# Nanobody variants against the YcgR PilZ domain

The target was the PilZ domain of the flagellar brake protein YcgR from *Thauera aminoaromatica*.

Target sequence: QRREFYRLQVPLAHELSCLLKAEDLARKPVEVSARVIDIGAGGVAVVVPTGAAEFVIGGTLPACRLALPDGEPIELDLEVRNLNRQTQRNGTEQLRVGLRFAALPRAADTRIQRYIFK

Starting nanobody, numbered sequentially: QVQLQESGGGLVQPGGSLRLSCAASGFTSRNYIMSWVRQAPGEGREWVSYIFVAFGAPYYADSVKGRFTIARDNVKNTLYLLMDSLKSDDTAVYYCARTPNFGYNPADLSYPDVWGQGTQVTVSS

Predicted complex (target, then binder):
């Protein structure tokens, strides 16, 4: 079904964000607010400046938070699925991080689906 | 026309309390990291506290942890710093600052894009 594969592209003006509990370059805990660029039933894609944190494909980021426009942020675990380095028009480097929702509760899933198909 | 205006500073005895306010205009602070930064006489600027406003996630420098509380009133678009158990080395000009909400380290003072003009806090016996 198209629903399983649908990815809503998030307009810049909406400023949808995800607070990631990650590690910095020195393996110290860091919290990074990442811009969500698309969202689907199974996960989100986010961007961060290169070097804001270290990500490992297959790694788990526990207790991250997704801020939808309505309601309280959703707490969820994320798994890093892919990493893609990008250069912006102004020459700055950013990292696109593909994140899968791990063990998503039904209530959170319902809120995410409502946002996507509103 | 984006502006930050601090108030609430003053003279207080050691052990005393103050509440600083930062009124924001020209933008909605939900989309930003809001910070308090201080500068003691003869010193550089030092971050005190910041909050990821969209998440209600506050952070504090070790020197103020347990004594200071950052808070925000969404309706009034106003940031607060509640300061308790004040010490003489808390004497400083306190600035309110705004940092873009994505990927920046808010403790790095090169990233704020708007600063207030500051309010003086003096802790003296």
């Amino acid at each position: 079904q198209r629903r399983e594969f649908y990815r809503l592209q998030v307009p810049l003006a909406h400023e949808l964000s995800c607070l990631l509990k990650a590690e910095d370059l020195a393996r110290k805990p860091v919290e990074v607010s990442a811009r969500v660029i698309d969202i689907g039933a199974g996960g989100v894609a986010v961007v961060v400046p290169t070097g804001a944190a270290e990500f490992v494909i297959g790694g788990t980021l526990p207790a991250c938070r997704l801020a939808l426009p309505d309601g309280e942020p959703i707490e969820l675990d994320l798994e890093v699925r892919n990493l893609n380095r990008q250069t912006q028009r102004n020459g700055t480097e950013q990292l696109r991080v593909g994140l899968r929702f791990a063990a998503l509760p039904r209530a959170a899933d319902t809120r995410i689906q409502r946002y996507i198909f509103k | 026309q984006v502006q930050l205006q601090e108030s609430g500073g003053g003279l207080v005895q050691p052990g005393g309390s103050l509440r600083l306010s930062c009124a924001a205009s020209g933008f909605t602070s939900r989309n930003y990291i809001m910070s308090w930064v201080r500068q003691a006489p003869g010193e550089g600027r030092e971050w005190v506290s910041y909050i990821f406003v969209a998440f209600g996630a506050p952070y504090y420098a070790d020197s103020v942890k347990g004594r200071f509380t950052i808070a925000r009133d969404n309706v009034k678009n106003t940031l607060y710093l509640l300061m308790d158990s004040l010490k003489s080395d808390d004497t400083a000009v306190y600035y309110c600052a705004r940092t873009p909400n994505f990927g920046y380290n808010p403790a790095d003072l090169s990233y704020p894009d708007v600063w207030g003009q500051g309010t003086q806090v003096t802790v003296s016996s």

Every structure and outcome here came from a model's prediction rather than an experiment.

## CDR3 and CDR2 around target S33

Round 1 changed binder F to Y at position 102, G to V at 103 and Y to P at 104. Predicted affinity increased greatly, making this the incumbent. Y102 kept the contact with target R35, added S33 and A34, and hydrogen-bonded to S17. P104 reached target P49, where tyrosine had lacked a steady partner. Together, these gains apparently outweighed position 103's lost backbone hydrogen bond to target S33.

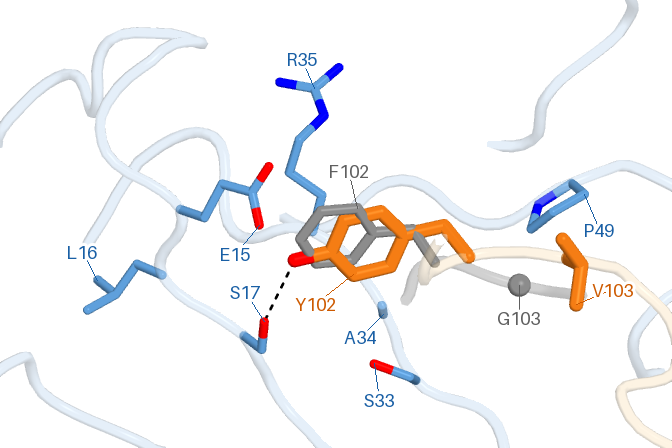
F to Y at 102 and G to V at 103, with old side chains gray, new ones orange, and target residues including S17, S33 and R35 blue. In every panel, a dashed line is a polar contact in that particular model; the description keeps to bonds found in a majority of the models.

Round 2 tried F to Q at position 52, A to I at 54 and A to W at 57. The variant badly underperformed in silico. F52 had rested against target L19 and S33, while both alanines only grazed the surface. No reliable complex emerged to show which edit mattered.

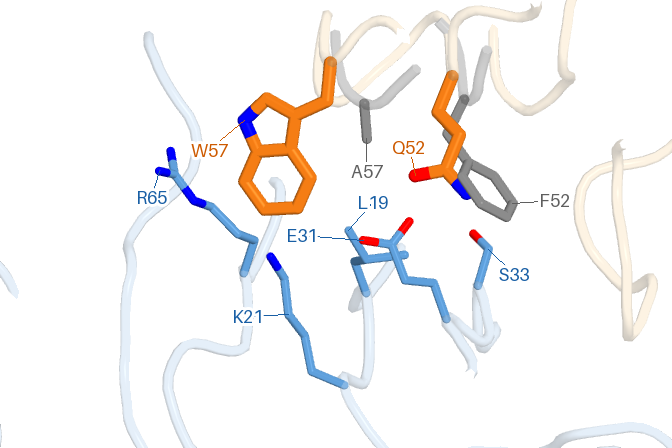
A to W at 57 and F to Q at 52, near target L19, S33 and R65.

Round 3 combined F to W at position 52, F to M at 55 and Y to Q at 102, and was predicted to bind far worse. F55 had covered target S17, C18, L19, R65, A67 and P73. Removing that ring along with Y102's plausibly cost much packing, though the new placement was uncertain.

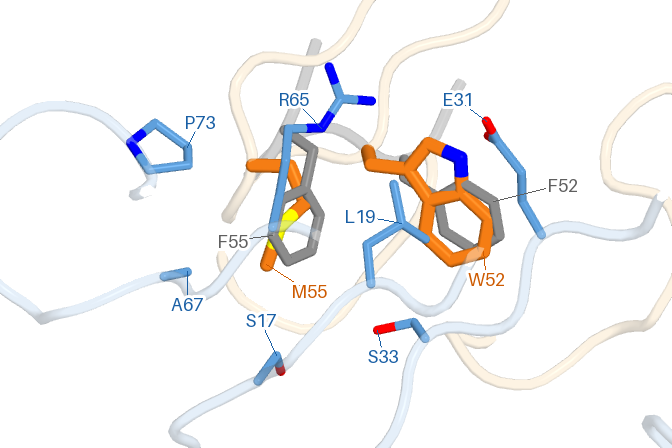
F to M at 55 and F to W at 52, near target L19, R65 and A67.

In round 4, N to Q at position 101 increased predicted affinity and was carried forward. Asparagine had only brushed target S17 and S33. Glutamine, one carbon longer, packed against S33 and hydrogen-bonded to it, suggesting that reach helped. Binder Y102 traded its hydrogen bond to target S17 for packing.

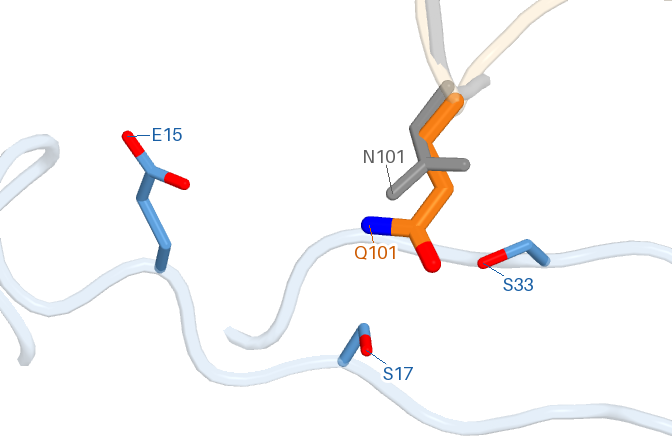
N to Q at 101, beside target E15, S17 and S33.

Round 5 changed F to Y at position 52, V to Y at 103 and P to W at 104. Predicted affinity decreased sharply. P104 had sat against target P49 and A52, with V103 skimming P49. Two large rings may have crowded this edge, but the complex was too uncertain to tell.

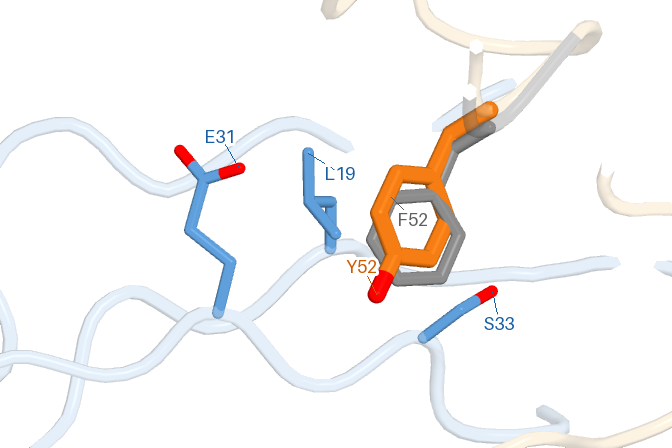
F to Y at 52, beside target L19, E31 and S33.

Round 6 joined F to Y at position 52, Y to F at 102 and P to Y at 104, and roughly matched the incumbent in silico without replacing it. Positions 52 and 102 kept their partners, while Y104 added target G51 to P49 and A52. Y52 alone therefore seemed unlikely to explain round 5.

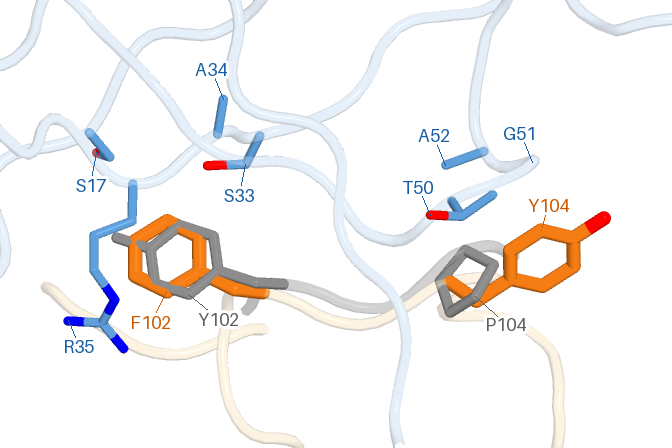
Y to F at 102 and P to Y at 104, near target R35, G51 and A52.

## The loops facing target R65, E31 and E15

Round 7, A to S at position 57, slightly decreased predicted affinity. Serine hydrogen-bonded to target R65, which alanine had hardly reached. However, binder N31 lost its hydrogen bond to target E15, and binder P104 left target A52, perhaps offsetting the gain.

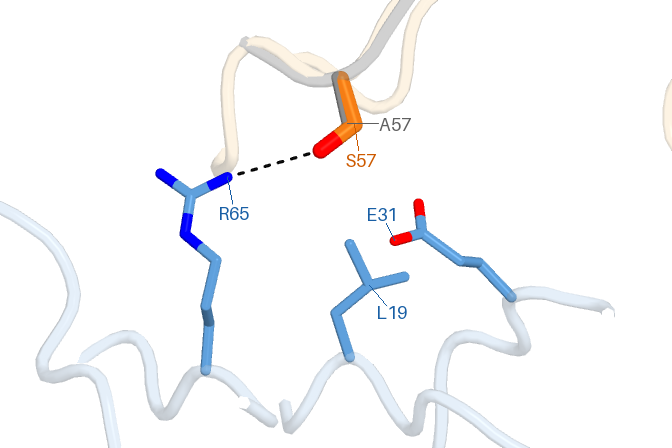
A to S at 57, beside target L19, E31 and R65.

Round 8 brought A to Y at position 54, Y to L at 59 and Y to M at 102. It was predicted to bind much worse. Y54 gained packing against target A67 and P73 and a hydrogen bond to the L68 backbone. But leucine, lacking tyrosine's ring and hydroxyl, lost target E31, and M102 abandoned the target's S33–R35 strand for V47–P49. Those losses probably dominated.

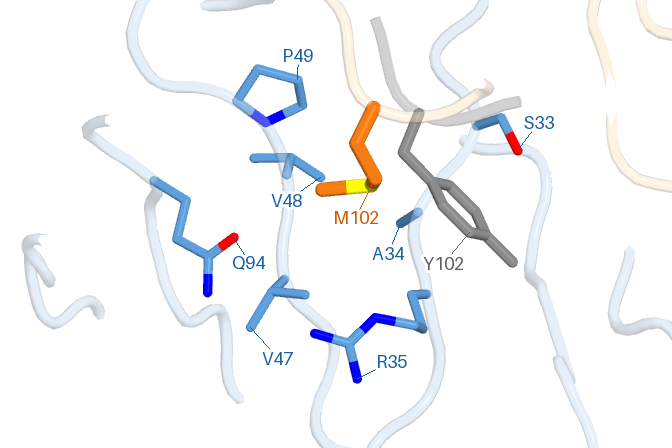
Y to M at 102, with target S33–R35 and V47–P49.

Round 9 changed R to F at position 30, F to W at 55 and Q to N at 101. Predicted affinity decreased steeply. The edits altered R30, which had hydrogen-bonded to the target's L68 backbone, enlarged the well-packed ring at 55 and reversed round 4. Without a dependable structure, their effects could not be separated.

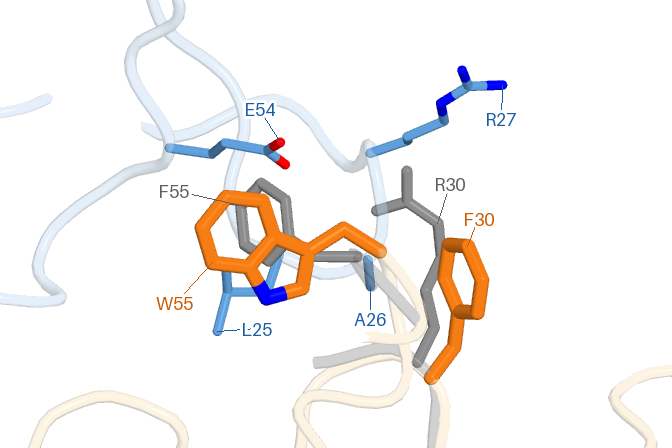
F to W at 55 and R to F at 30, with the old binder overlaid on the new pose near target L25–R27.

Round 10, with N to R at position 31, Y to R at 59 and Q to S at 101, heavily underperformed in silico. The original residues had hydrogen-bonded to target E15, E31 and S33, respectively. Although arginine can pair with glutamate, no convincing placement resulted, so complementary charge seemed insufficient in this combination.

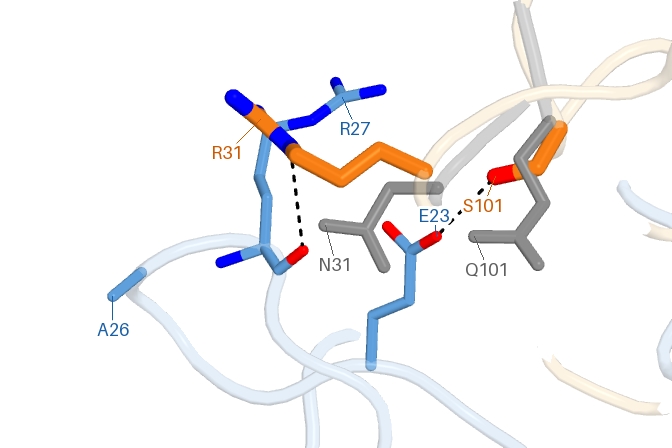
N to R at 31 and Q to S at 101, with the old binder overlaid on the new pose near target E23, A26 and R27.

In round 11, V to L at position 103 decreased predicted affinity. The longer side chain exchanged a glancing contact with target P49 for one with target E31, and the binder shifted. Binder T28 and R30 took over target E15 from N31, while R30 lost target L68. The cost may have come from this rearrangement.

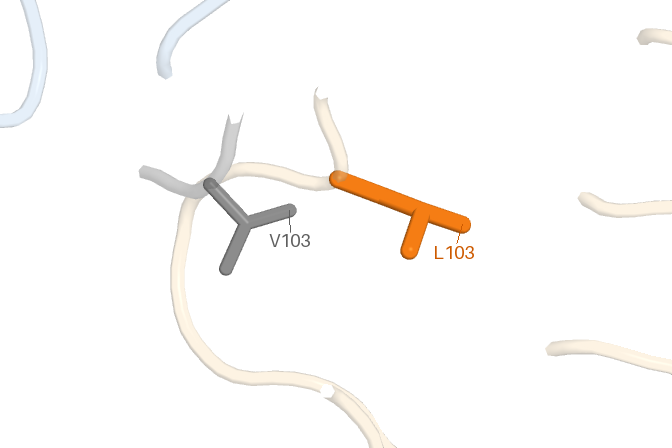
V to L at 103, with the old binder overlaid on the new pose and no target residue close enough to draw.

Round 12 changed F to T at position 55 and was predicted to bind far worse. The binder could no longer be placed with confidence. This lone edit suggested that small, polar threonine could not replace a ring spanning target L19, A67, P73 and their neighbors.

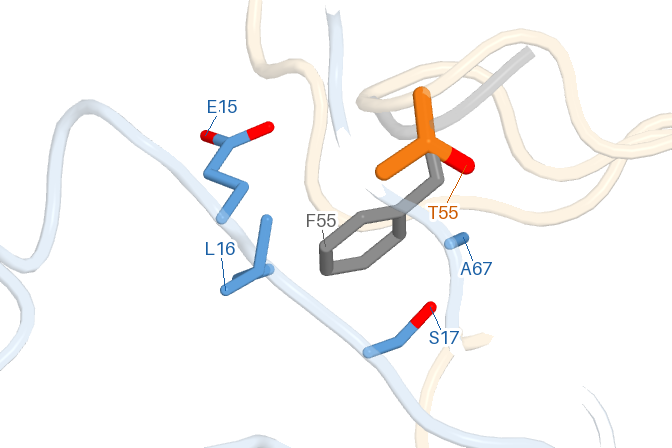
F to T at 55, with the old binder overlaid on the new pose near target E15–S17 and A67.

## The binder loops across target S17 and A67

Round 13 combined A to S at position 57, Q to P at 101 and Y to F at 102. It underperformed in silico. S57 hydrogen-bonded to target R65 and F102 preserved tyrosine's packing, but proline, unable to donate a hydrogen bond, lost target S33. That seemed the likeliest cause, although binder N31 also ceded target E15 to binder R30.

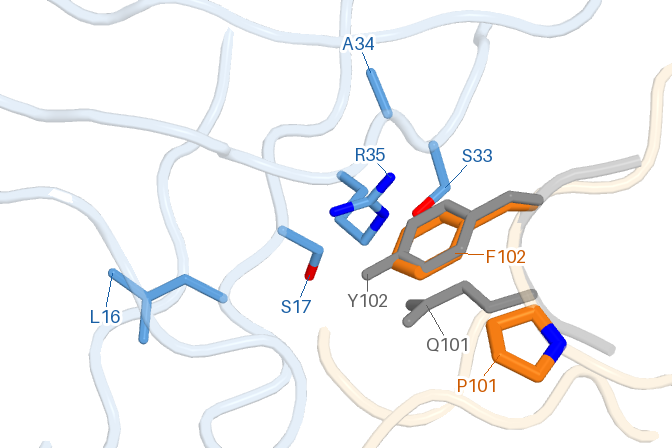
Y to F at 102 and Q to P at 101, near target S17, S33 and R35.

Round 14 changed F to I at position 52, A to V at 54 and A to S at 57. Predicted affinity increased, and all three edits entered the incumbent. I52 kept target S33 but released L19, V54 lightly met target S17 and A67 as well as P73, and S57 hydrogen-bonded to target R65. Binder Q101 and Y102 both gained hydrogen bonds to target S17, though Q101 lost its S33 packing. Since S57 alone had been slightly unfavorable, the gain probably required at least one accompanying edit.

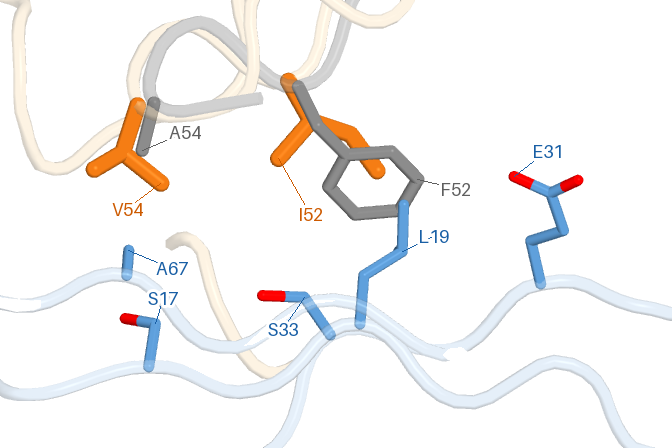
F to I at 52 and A to V at 54, near target L19, S33 and A67.

Round 15, G to D at position 56, left predicted affinity about unchanged and was not kept. Neither residue steadily engaged the target, which may explain why the charge was tolerated. Binder F55 added target L66 without evident benefit.

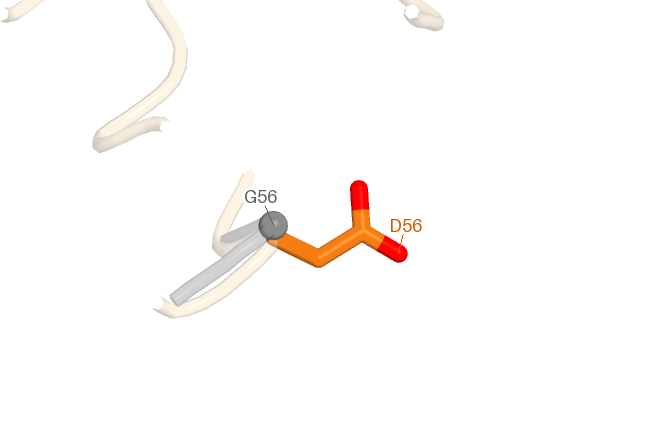
G to D at 56, with no target residue close enough to draw.

Round 16 tried V to I at position 54, Y to F at 102 and L to I at 109. It was predicted to bind about as well, so the incumbent stayed. I54 settled against target A67, F102 replaced a hydrogen bond to target S17 with packing, and position 109 still had no steady partner. Elsewhere, binder R30 gained a hydrogen bond to target P69's backbone while binder S57 lost its bond to target R65.

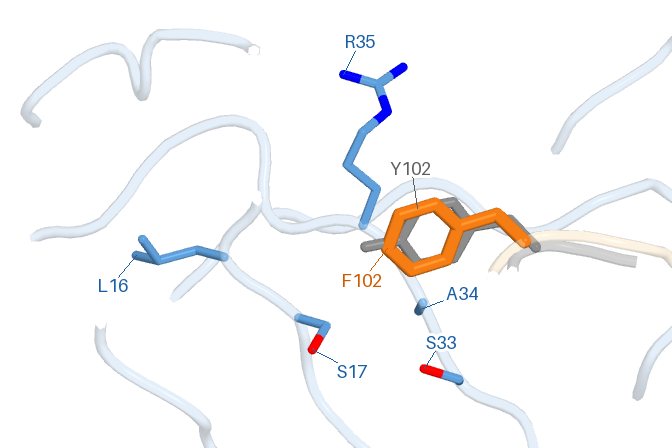
Y to F at 102, beside target S17 and S33–R35.

Round 17 changed F to Q at position 55, Y to Q at 102 and P to T at 104. A large decrease in predicted affinity followed. Polar side chains replaced packing residues at target L19, R35 and P49, and no trustworthy complex formed. Given round 12, losing F55 could have sufficed.

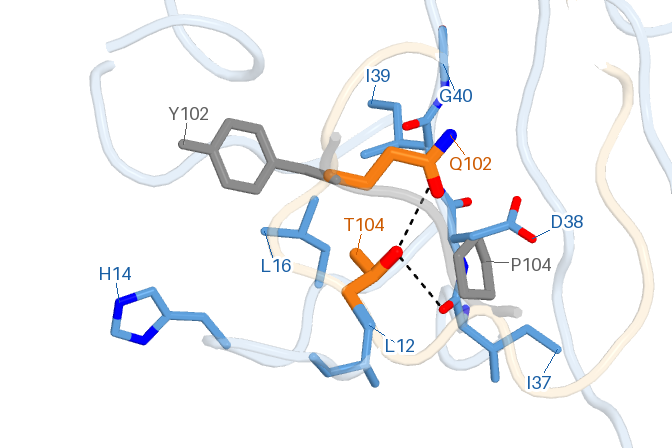
P to T at 104 and Y to Q at 102, with the old binder overlaid on the new pose near target H14, L16 and D38.

## The whole interface

The best design came from round 14 and carried I52, V54, S57, Q101, Y102, V103 and P104. It was predicted to bind far better than the start, with a confidently modelled interface.

Final sequence: QVQLQESGGGLVQPGGSLRLSCAASGFTSRNYIMSWVRQAPGEGREWVSYIIVVFGSPYYADSVKGRFTIARDNVKNTLYLLMDSLKSDDTAVYYCARTPQYVPNPADLSYPDVWGQGTQVTVSS

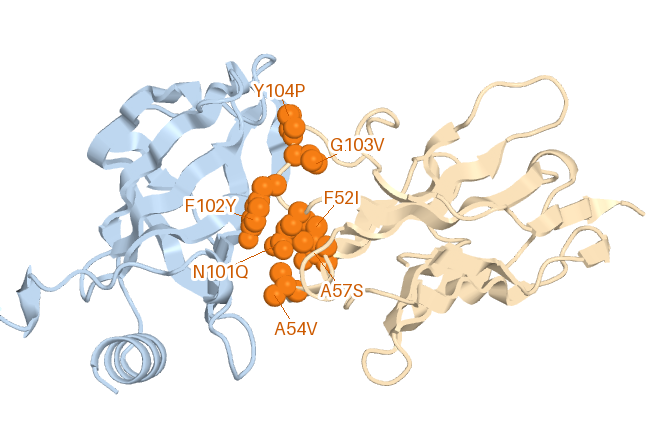
The final complex, with the target pale blue, the binder pale orange and side chains differing from the start as orange spheres.

The predictions favored two aromatic anchors on the binder: F55 over the target's L19, R65 and A67 patch, and Y or F at 102 along target S33–R35. Around them, they favored neutral hydrogen-bonding side chains, with N31 at target E15, Y59 at target E31 and Q101 at target S17 and S33. S57 at target R65 was favored only alongside I52 and V54. Binder P104 covered target P49, though tyrosine was tolerated there in combination.

The clearest edits to avoid were threonine at 55 and leucine at 103, each unfavorable alone. Combinations that removed the ring at 102, shortened Q101 or replaced Y59 also decreased predicted affinity, although individual contributions remained unresolved.